Side-chain swaps in a nanobody against a Caulacanthus protein

The target is a putative single-stranded DNA binding protein from Caulacanthus.

Target sequence: MNVFIVTCKIISQPRLLRYKKKPLTTVIVLLYNNKTDKPLYHVTASARGKLGAELFHLYKQGDLVIVEGTIEIKKEKIYLNSSYPKNVKTINLKIITIHPTHHILEFKT

Starting nanobody, numbered sequentially along its chain: DVQLVESGGGLVQPGGSLRLSCAYSGSISSIWAMDWYRQAPGKERELVAGIDISRANNADSTNYADSVKGRFTISRDSAKNTVYLQMNSLKPEDTAVYYCNALTYTDEGDYDYWGQGTQVTVSS

Computed backbone of the complex, before any changes:
């Protein structure tokens, strides 16, 4: 299991699901290329339990965050032009920890 | 600890309306959801409506039991630390004690907090 620490931007509204009164929250994030600071991938990121509650409760679309988590890469077929499916890779990020990037430095405001 | 105080229950005719309030206080920063439950005599307590709370300017997310969809509306006033249950088109089957429930998550695990309940009676 590879654990990564990455900077990413939350680009969707957090969505909370309840299962047996336990939260699971998902968002779509942009991962950044460390060499260029350009966005590299759109991924679904998820968090469970206390962290899932915090993700829904405290974070919003537009937030820039540092995430520790595990990355899964899945191959999927998509039909862009109906006749020829393309194989694409999708990235799923399971969050272990999340930290805001700017609120600590700007806490005084 | 979280304290919950329900109010707004009472006696109402079929087809009438009531608004229940649940004021919450104490260690409220860990509340991620607020629910209304009800319990009729001789029945199990059942979920009526729930609201998932965002403090980050996202819209709160709501959910309802099938038996109350379209008649009941859950809402929150964060400035007053209060969750409401607007109950319209009331039926005798809605007669129950209504309980407010707060869901919290801490480093030590999940906690549920409950109010004492408020009686709703729909006369028939």
């Amino acid at each position: 299991m590879n654990v990564f620490i990455v900077t990413c931007k939350i680009i969707s509204q957090p969505r909370l699901l309840r299962y047996k009164k336990k939260p699971l929250t998902t968002v779509i994030v942009l991962l950044y290329n460390n060499k260029t600071d350009k966005p590299l991938y759109h991924v679904t990121a998820s968090a469970r339990g206390k962290l899932g509650a915090e993700l829904f409760h405290l974070y919003k679309q537009g937030d820039l965050v540092i995430v520790e988590g595990t990355i899964e890469i899945k191959k999927e077929k998509i039909y862009l032009n109906s006749s020829y499916p393309k194989n694409v890779k999708t990235i799923n990020l399971k969050i272990i920890t999340i930290h805001p990037t700017h609120h600590i430095l700007e806490f005084k405001t | 600890d979280v304290q919950l105080v329900e109010s707004g229950g009472g006696l109402v005719q079929p087809g009438g309306s009531l608004r229940l309030s649940c004021a919450y206080s104490g260690s409220i920063s860990s509340i991620w959801a607020m629910d209304w439950y009800r319990q009729a005599p001789g029945k199990e307590r059942e979920l009526v409506a729930g609201i998932d709370i965002s403090r980050a300017n996202n819209a709160d997310s709501t959910n309802y039991a099938d038996s109350v969809k379209g008649r009941f509306t859950i809402s929150r006033d964060s400035a007053k630390n209060t969750v409401y249950l607007q109950m319209n088109s009331l039926k005798p089957e809605d007669t129950a004690v209504y309980y407010c429930n707060a869901l919290t998550y801490t480093d030590e695990g999940d906690y549920d907090y409950w109010g004492q309940g408020t009686q709703v009676t729909v006369s028939s």

All structures and binding outcomes described here are computed, not measured.

1. D110T, in CDR3 of the starting binder, is predicted to strengthen binding. The aspartate forms a salt bridge with target K22, whereas the threonine rests against target P23. Threonine's methyl group suits the nonpolar proline ring, and that contact may be worth more than a charge pair with a flexible lysine. This mutant becomes the reference, the best design so far, on which the next swap is made and judged.

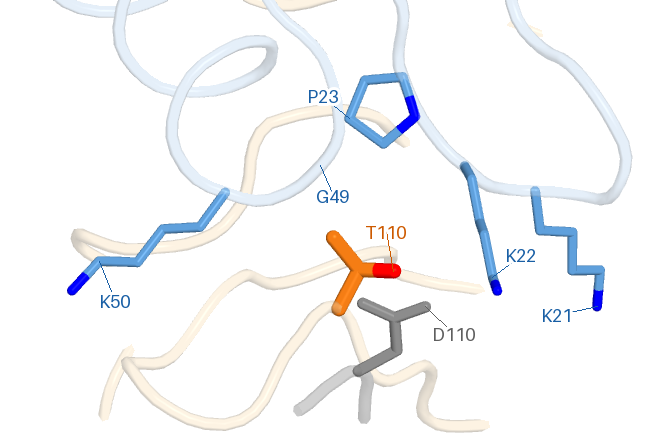
D110T near target K22, P23 and K50, with the old side chain in gray, the new one in orange and target residues in blue. Throughout, dashed lines are the polar contacts of just the one model drawn; a bond that most other predictions lack is treated as absent in the text.

2. With S54L in CDR2, predicted binding is greatly reduced. In the reference, the serine lies against target F56 and hydrogen-bonds to its backbone, but the mutant cannot be placed on the target with confidence. Leucine lacks a hydroxyl and is probably too bulky for so close an approach. Serine stays.

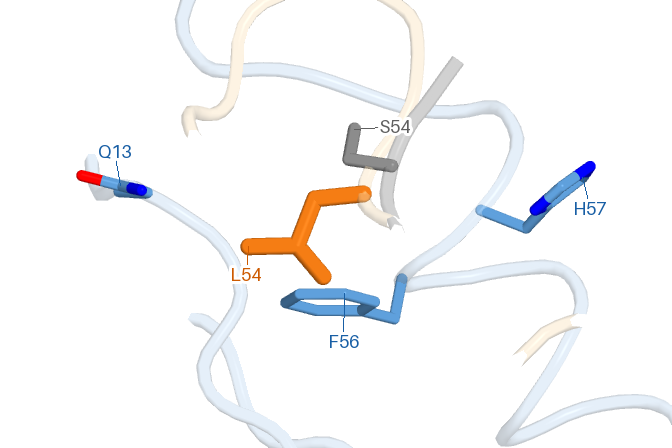
S54L overlaid on the reference pose, beside target Q13, F56 and H57.

3. The CDR2 mutant A56N is predicted to bind worse. The alanine touches target L58 and Y59, and its backbone hydrogen-bonds to that of target H57. No reliable arrangement emerges with asparagine, whose larger, polar side chain may fit poorly against these largely nonpolar neighbours. The swap is dropped.

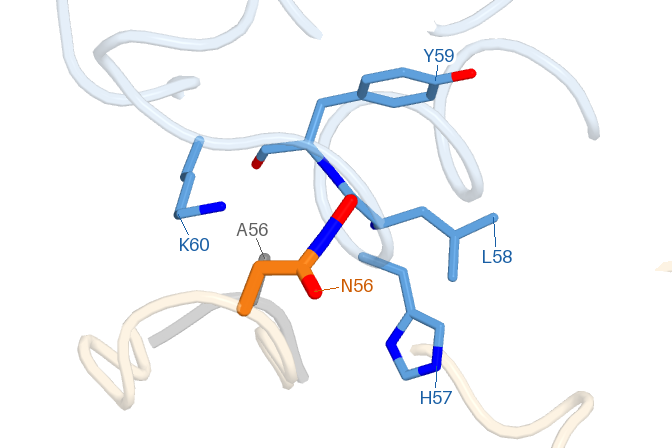
A56N with target H57, L58, Y59 and K60.

4. With I51K, also in CDR2, the modelled interface improves. The isoleucine makes a backbone hydrogen bond to target R18, while the lysine only grazes that residue. These contacts do not explain the gain. The reference is now I51K+D110T.

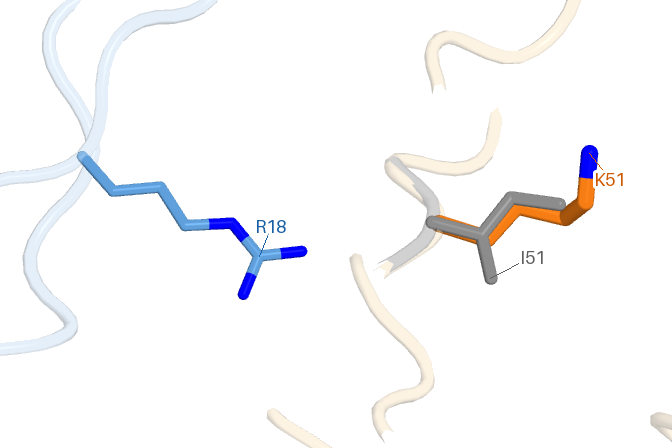
I51K next to target R18.

5. K51W is predicted to weaken binding sharply. The lysine has only marginal contact with target R18, yet the tryptophan mutant has no dependable placement. A position that accepts both isoleucine and lysine may lack room for a rigid double ring. Lysine is retained.

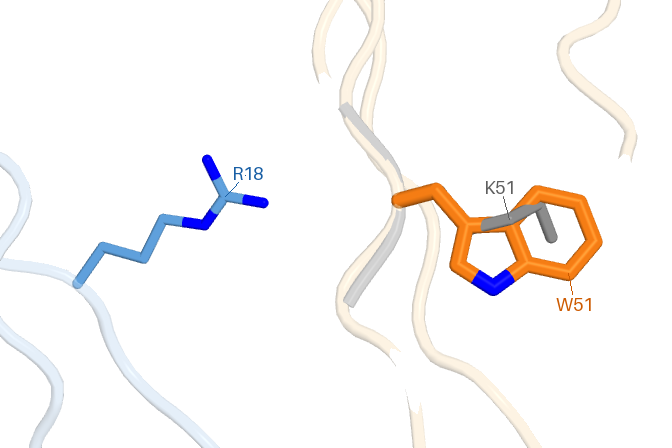
K51W superimposed on the reference pose, with target R18.

6. D107W, in CDR3, is predicted to bind far worse. The aspartate forms a salt bridge with target K50, which uncharged tryptophan cannot make, and the mutant's position on the target is uncertain. Lost charge, added bulk or both could be responsible. The reference keeps D107.

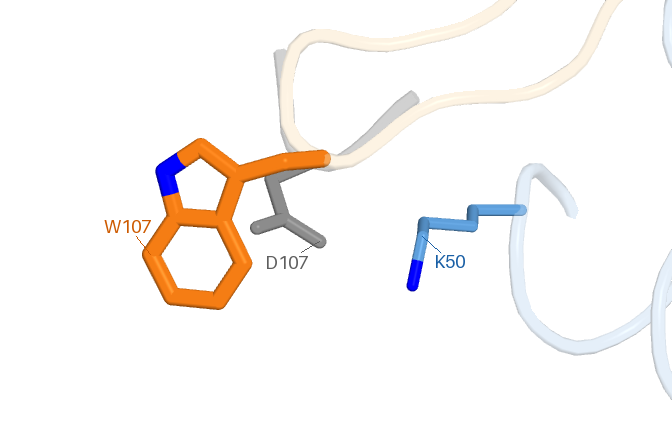
D107W laid over the reference pose, near target K50.

7. With G50R in CDR2, the modelled interface deteriorates severely. The binder's glycine just reaches target R18, and no convincing complex is obtained with arginine. A long, positive side chain here could crowd its surroundings and repel the target's own arginine. Glycine is kept.

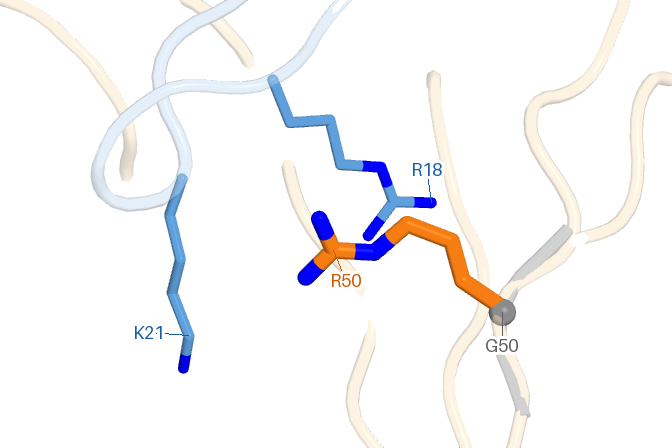
G50R overlaid on the reference pose, with target R18 and K21.

8. With W32Y in CDR1, predicted binding is greatly improved. The tryptophan lies against target L16, R18, K21, P23 and A53. The tyrosine keeps L16, P23 and A53, leaves the two basic residues and adds target H57.

Other contacts shift as well. Binder I31 gains a backbone hydrogen bond to target H57 as binder I53 loses one, and the bond from binder S54 to the target F56 backbone reappears. Binder N57 takes over the bond to the target Y59 backbone from binder N58, which also loses touch with target K60. The smaller aromatic ring plausibly covers the nonpolar patch while letting CDR1 and CDR2 settle more favourably. W32Y+I51K+D110T becomes the reference.

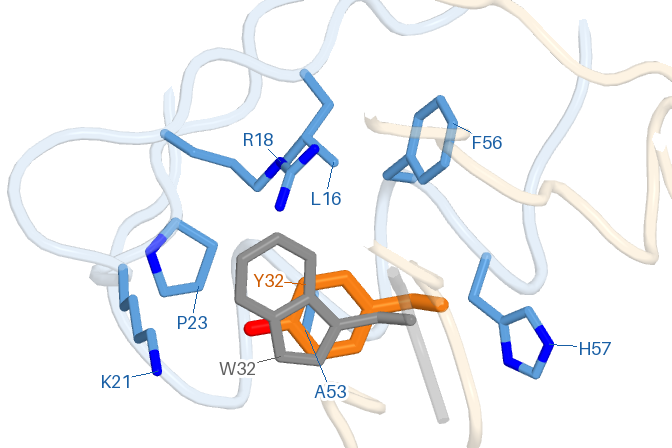
W32Y among target L16, R18, K21, P23, A53 and H57.

9. The S54F mutant is predicted to bind much worse. Phenylalanine removes the hydroxyl available to the target F56 backbone and, like leucine, yields no trustworthy pose. Although an aromatic ring might seem a natural partner for F56, both results suggest that this site prefers a small hydrogen-bonding group. The reference stands.

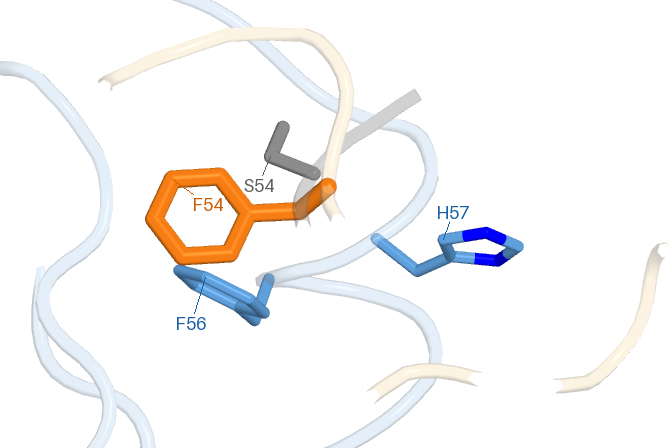
S54F superimposed on the reference pose, beside target F56 and H57.

10. I28L, in CDR1, leaves predicted binding essentially unchanged. Neither of these similar side chains holds a consistent contact with the target. Binder N57 no longer rests against target K60, apparently at little cost. The swap is not carried forward.

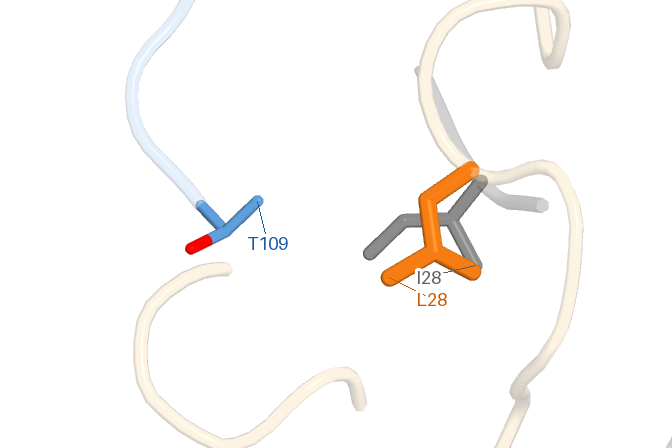
I28L shown with target T109.

11. With Y32V, the modelled interface deteriorates markedly. Valine still meets target A53 and H57 but does not reach L16 or P23. Hydrogen bonds from binder I31 and Y105 to target H57 disappear, as does the one from binder N57 to the target Y59 backbone, although binder I53 regains its bond to H57. Valine seems too short to span the patch and support the neighbouring loops. Tyrosine stays.

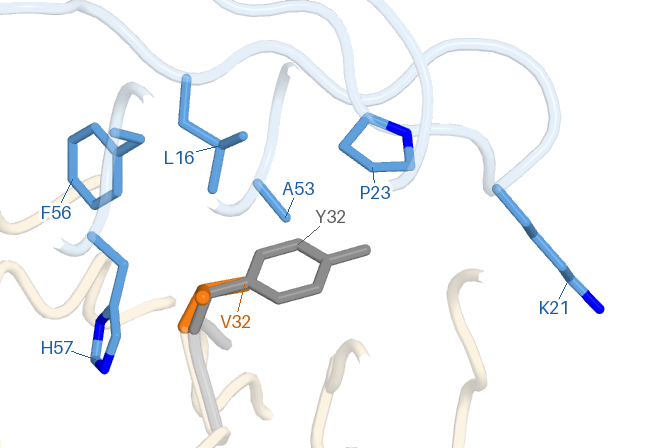
Y32V facing target L16, P23, A53 and H57.

12. Y32G is predicted to weaken binding greatly. Glycine has no side chain to replace the ring's contacts with target L16, P23, A53 and H57, and the mutant cannot be reliably positioned. Together with tryptophan and valine, it suggests that tyrosine is about the size this site accommodates best. The swap is discarded.

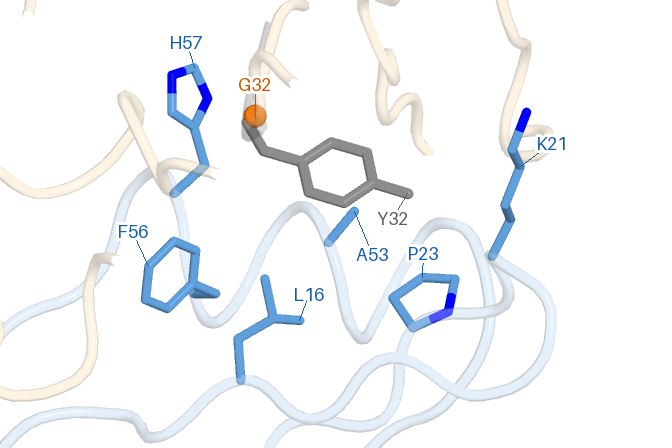
Y32G laid over the reference pose, with target L16, P23, A53 and H57.

13. With S27T in CDR1, predicted binding is about the same. Neither serine nor threonine engages the target steadily, so the extra methyl group probably has little to act on. The reference keeps serine.

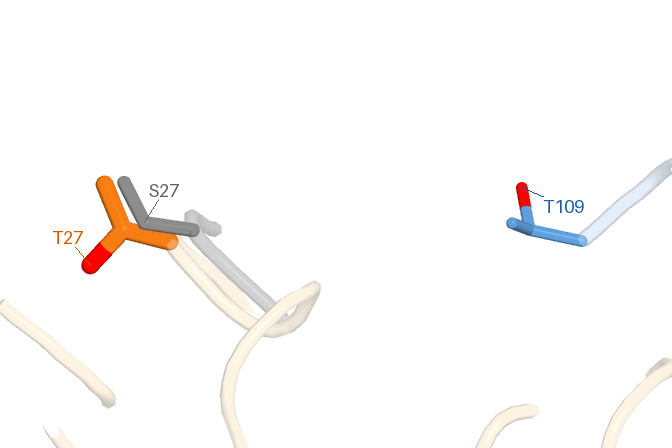
S27T shown with target T109.

14. G50R, now made in the reference that carries Y32, is again predicted to bind far worse. The glycine still only brushes target R18, and the arginine mutant again has no well-defined placement. Any crowding or repulsion apparently persists despite the change in CDR1. Glycine remains.

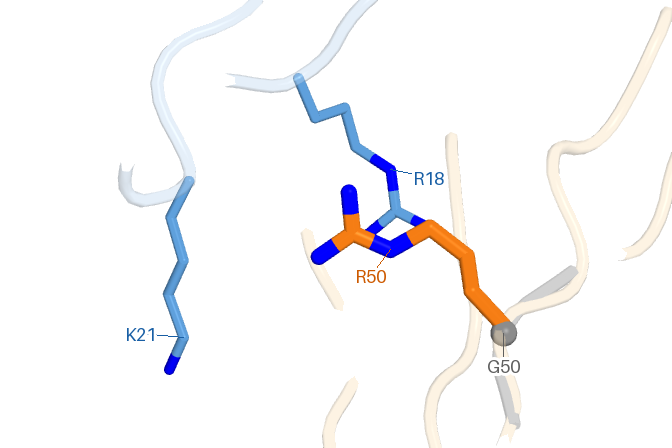
G50R overlaid on the current reference pose, near target R18 and K21.

15. With A33Y in CDR1, predicted binding is sharply reduced. The alanine sits against target R18, while the tyrosine mutant gives no dependable complex. Since R18 also forms salt bridges with binder D35 and D52, a large ring here may disturb a closely fitted cluster. Alanine is retained.

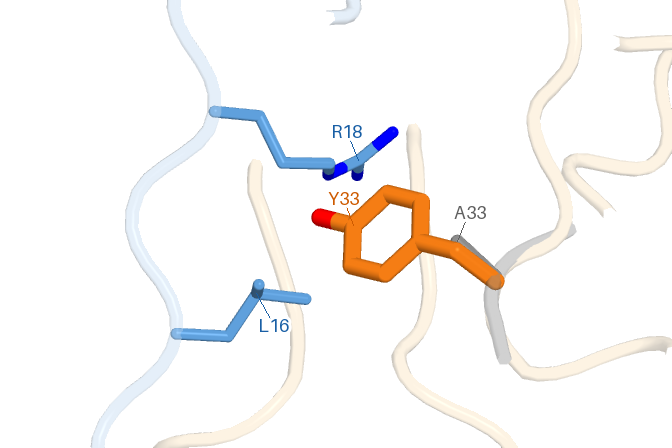
A33Y superimposed on the reference pose, beside target L16 and R18.

16. The CDR1 swap S29Y is predicted to weaken binding substantially. The serine only skims target H57 and T109, whereas the tyrosine makes a backbone hydrogen bond to H57. However, the bonds from binder Y105 to target H57 and from binder N57 to the target Y59 backbone are lost, as they are with Y32V. These losses may outweigh the local gain. The swap is not kept.

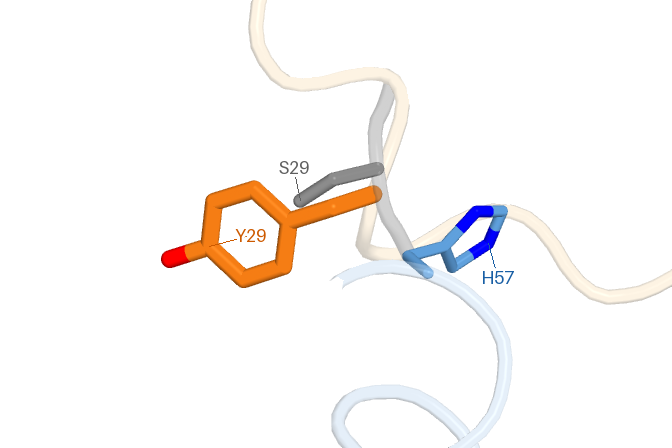
S29Y near target H57, with the reference binder laid onto the mutant's pose.

The best design overall is W32Y+I51K+D110T. It is predicted to bind far better than the starting nanobody, and its interface is modelled with moderate confidence.

Final sequence: DVQLVESGGGLVQPGGSLRLSCAYSGSISSIYAMDWYRQAPGKERELVAGKDISRANNADSTNYADSVKGRFTISRDSAKNTVYLQMNSLKPEDTAVYYCNALTYTDEGTYDYWGQGTQVTVSS

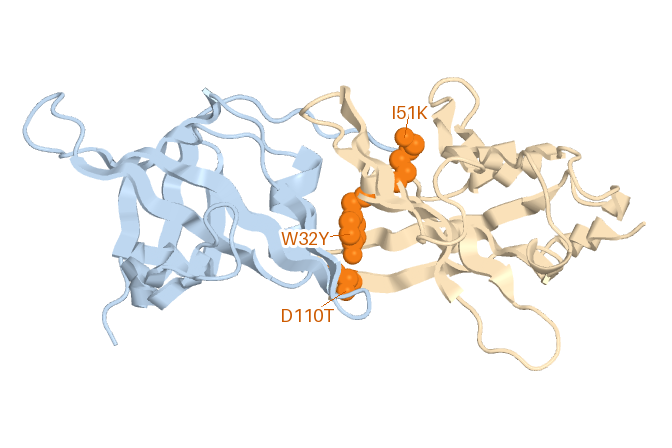
The whole final complex, with the target in pale blue, the binder in pale orange and the side chains changed by W32Y+I51K+D110T as orange spheres.

The predictions favour a binder that spans target L16, P23, A53 and H57 with tyrosine at position 32, in preference to tryptophan, valine or glycine. Along target F56 to Y59, they favour a close approach by binder residues 54 to 57, with hydrogen bonds to the target backbone, a small hydroxyl side chain at 54 and a small nonpolar one at 56. Target H57 is a focal point, hydrogen-bonded by binder I31, R55, A56 and Y105 from all three CDRs.

The modelled interface also meets the target's basic residues with acidic ones: binder D35 and D52 pair with target R18, and binder D112 with target K21, though none of these aspartates is tested by a swap. Aspartate is preferred to tryptophan at binder position 107, even though its salt bridge is not among the final contacts. At 110, threonine is favoured over aspartate and lies against target P23, G49 and K50. Lysine is favoured at binder position 51 for reasons the contacts leave unclear.

The predictions argue against bulky side chains at binder positions 29, 33 and 54, asparagine at 56, arginine at 50 and tryptophan at 51. Conservative swaps at 27 and 28, which have no lasting contact with the target, offer no predicted benefit.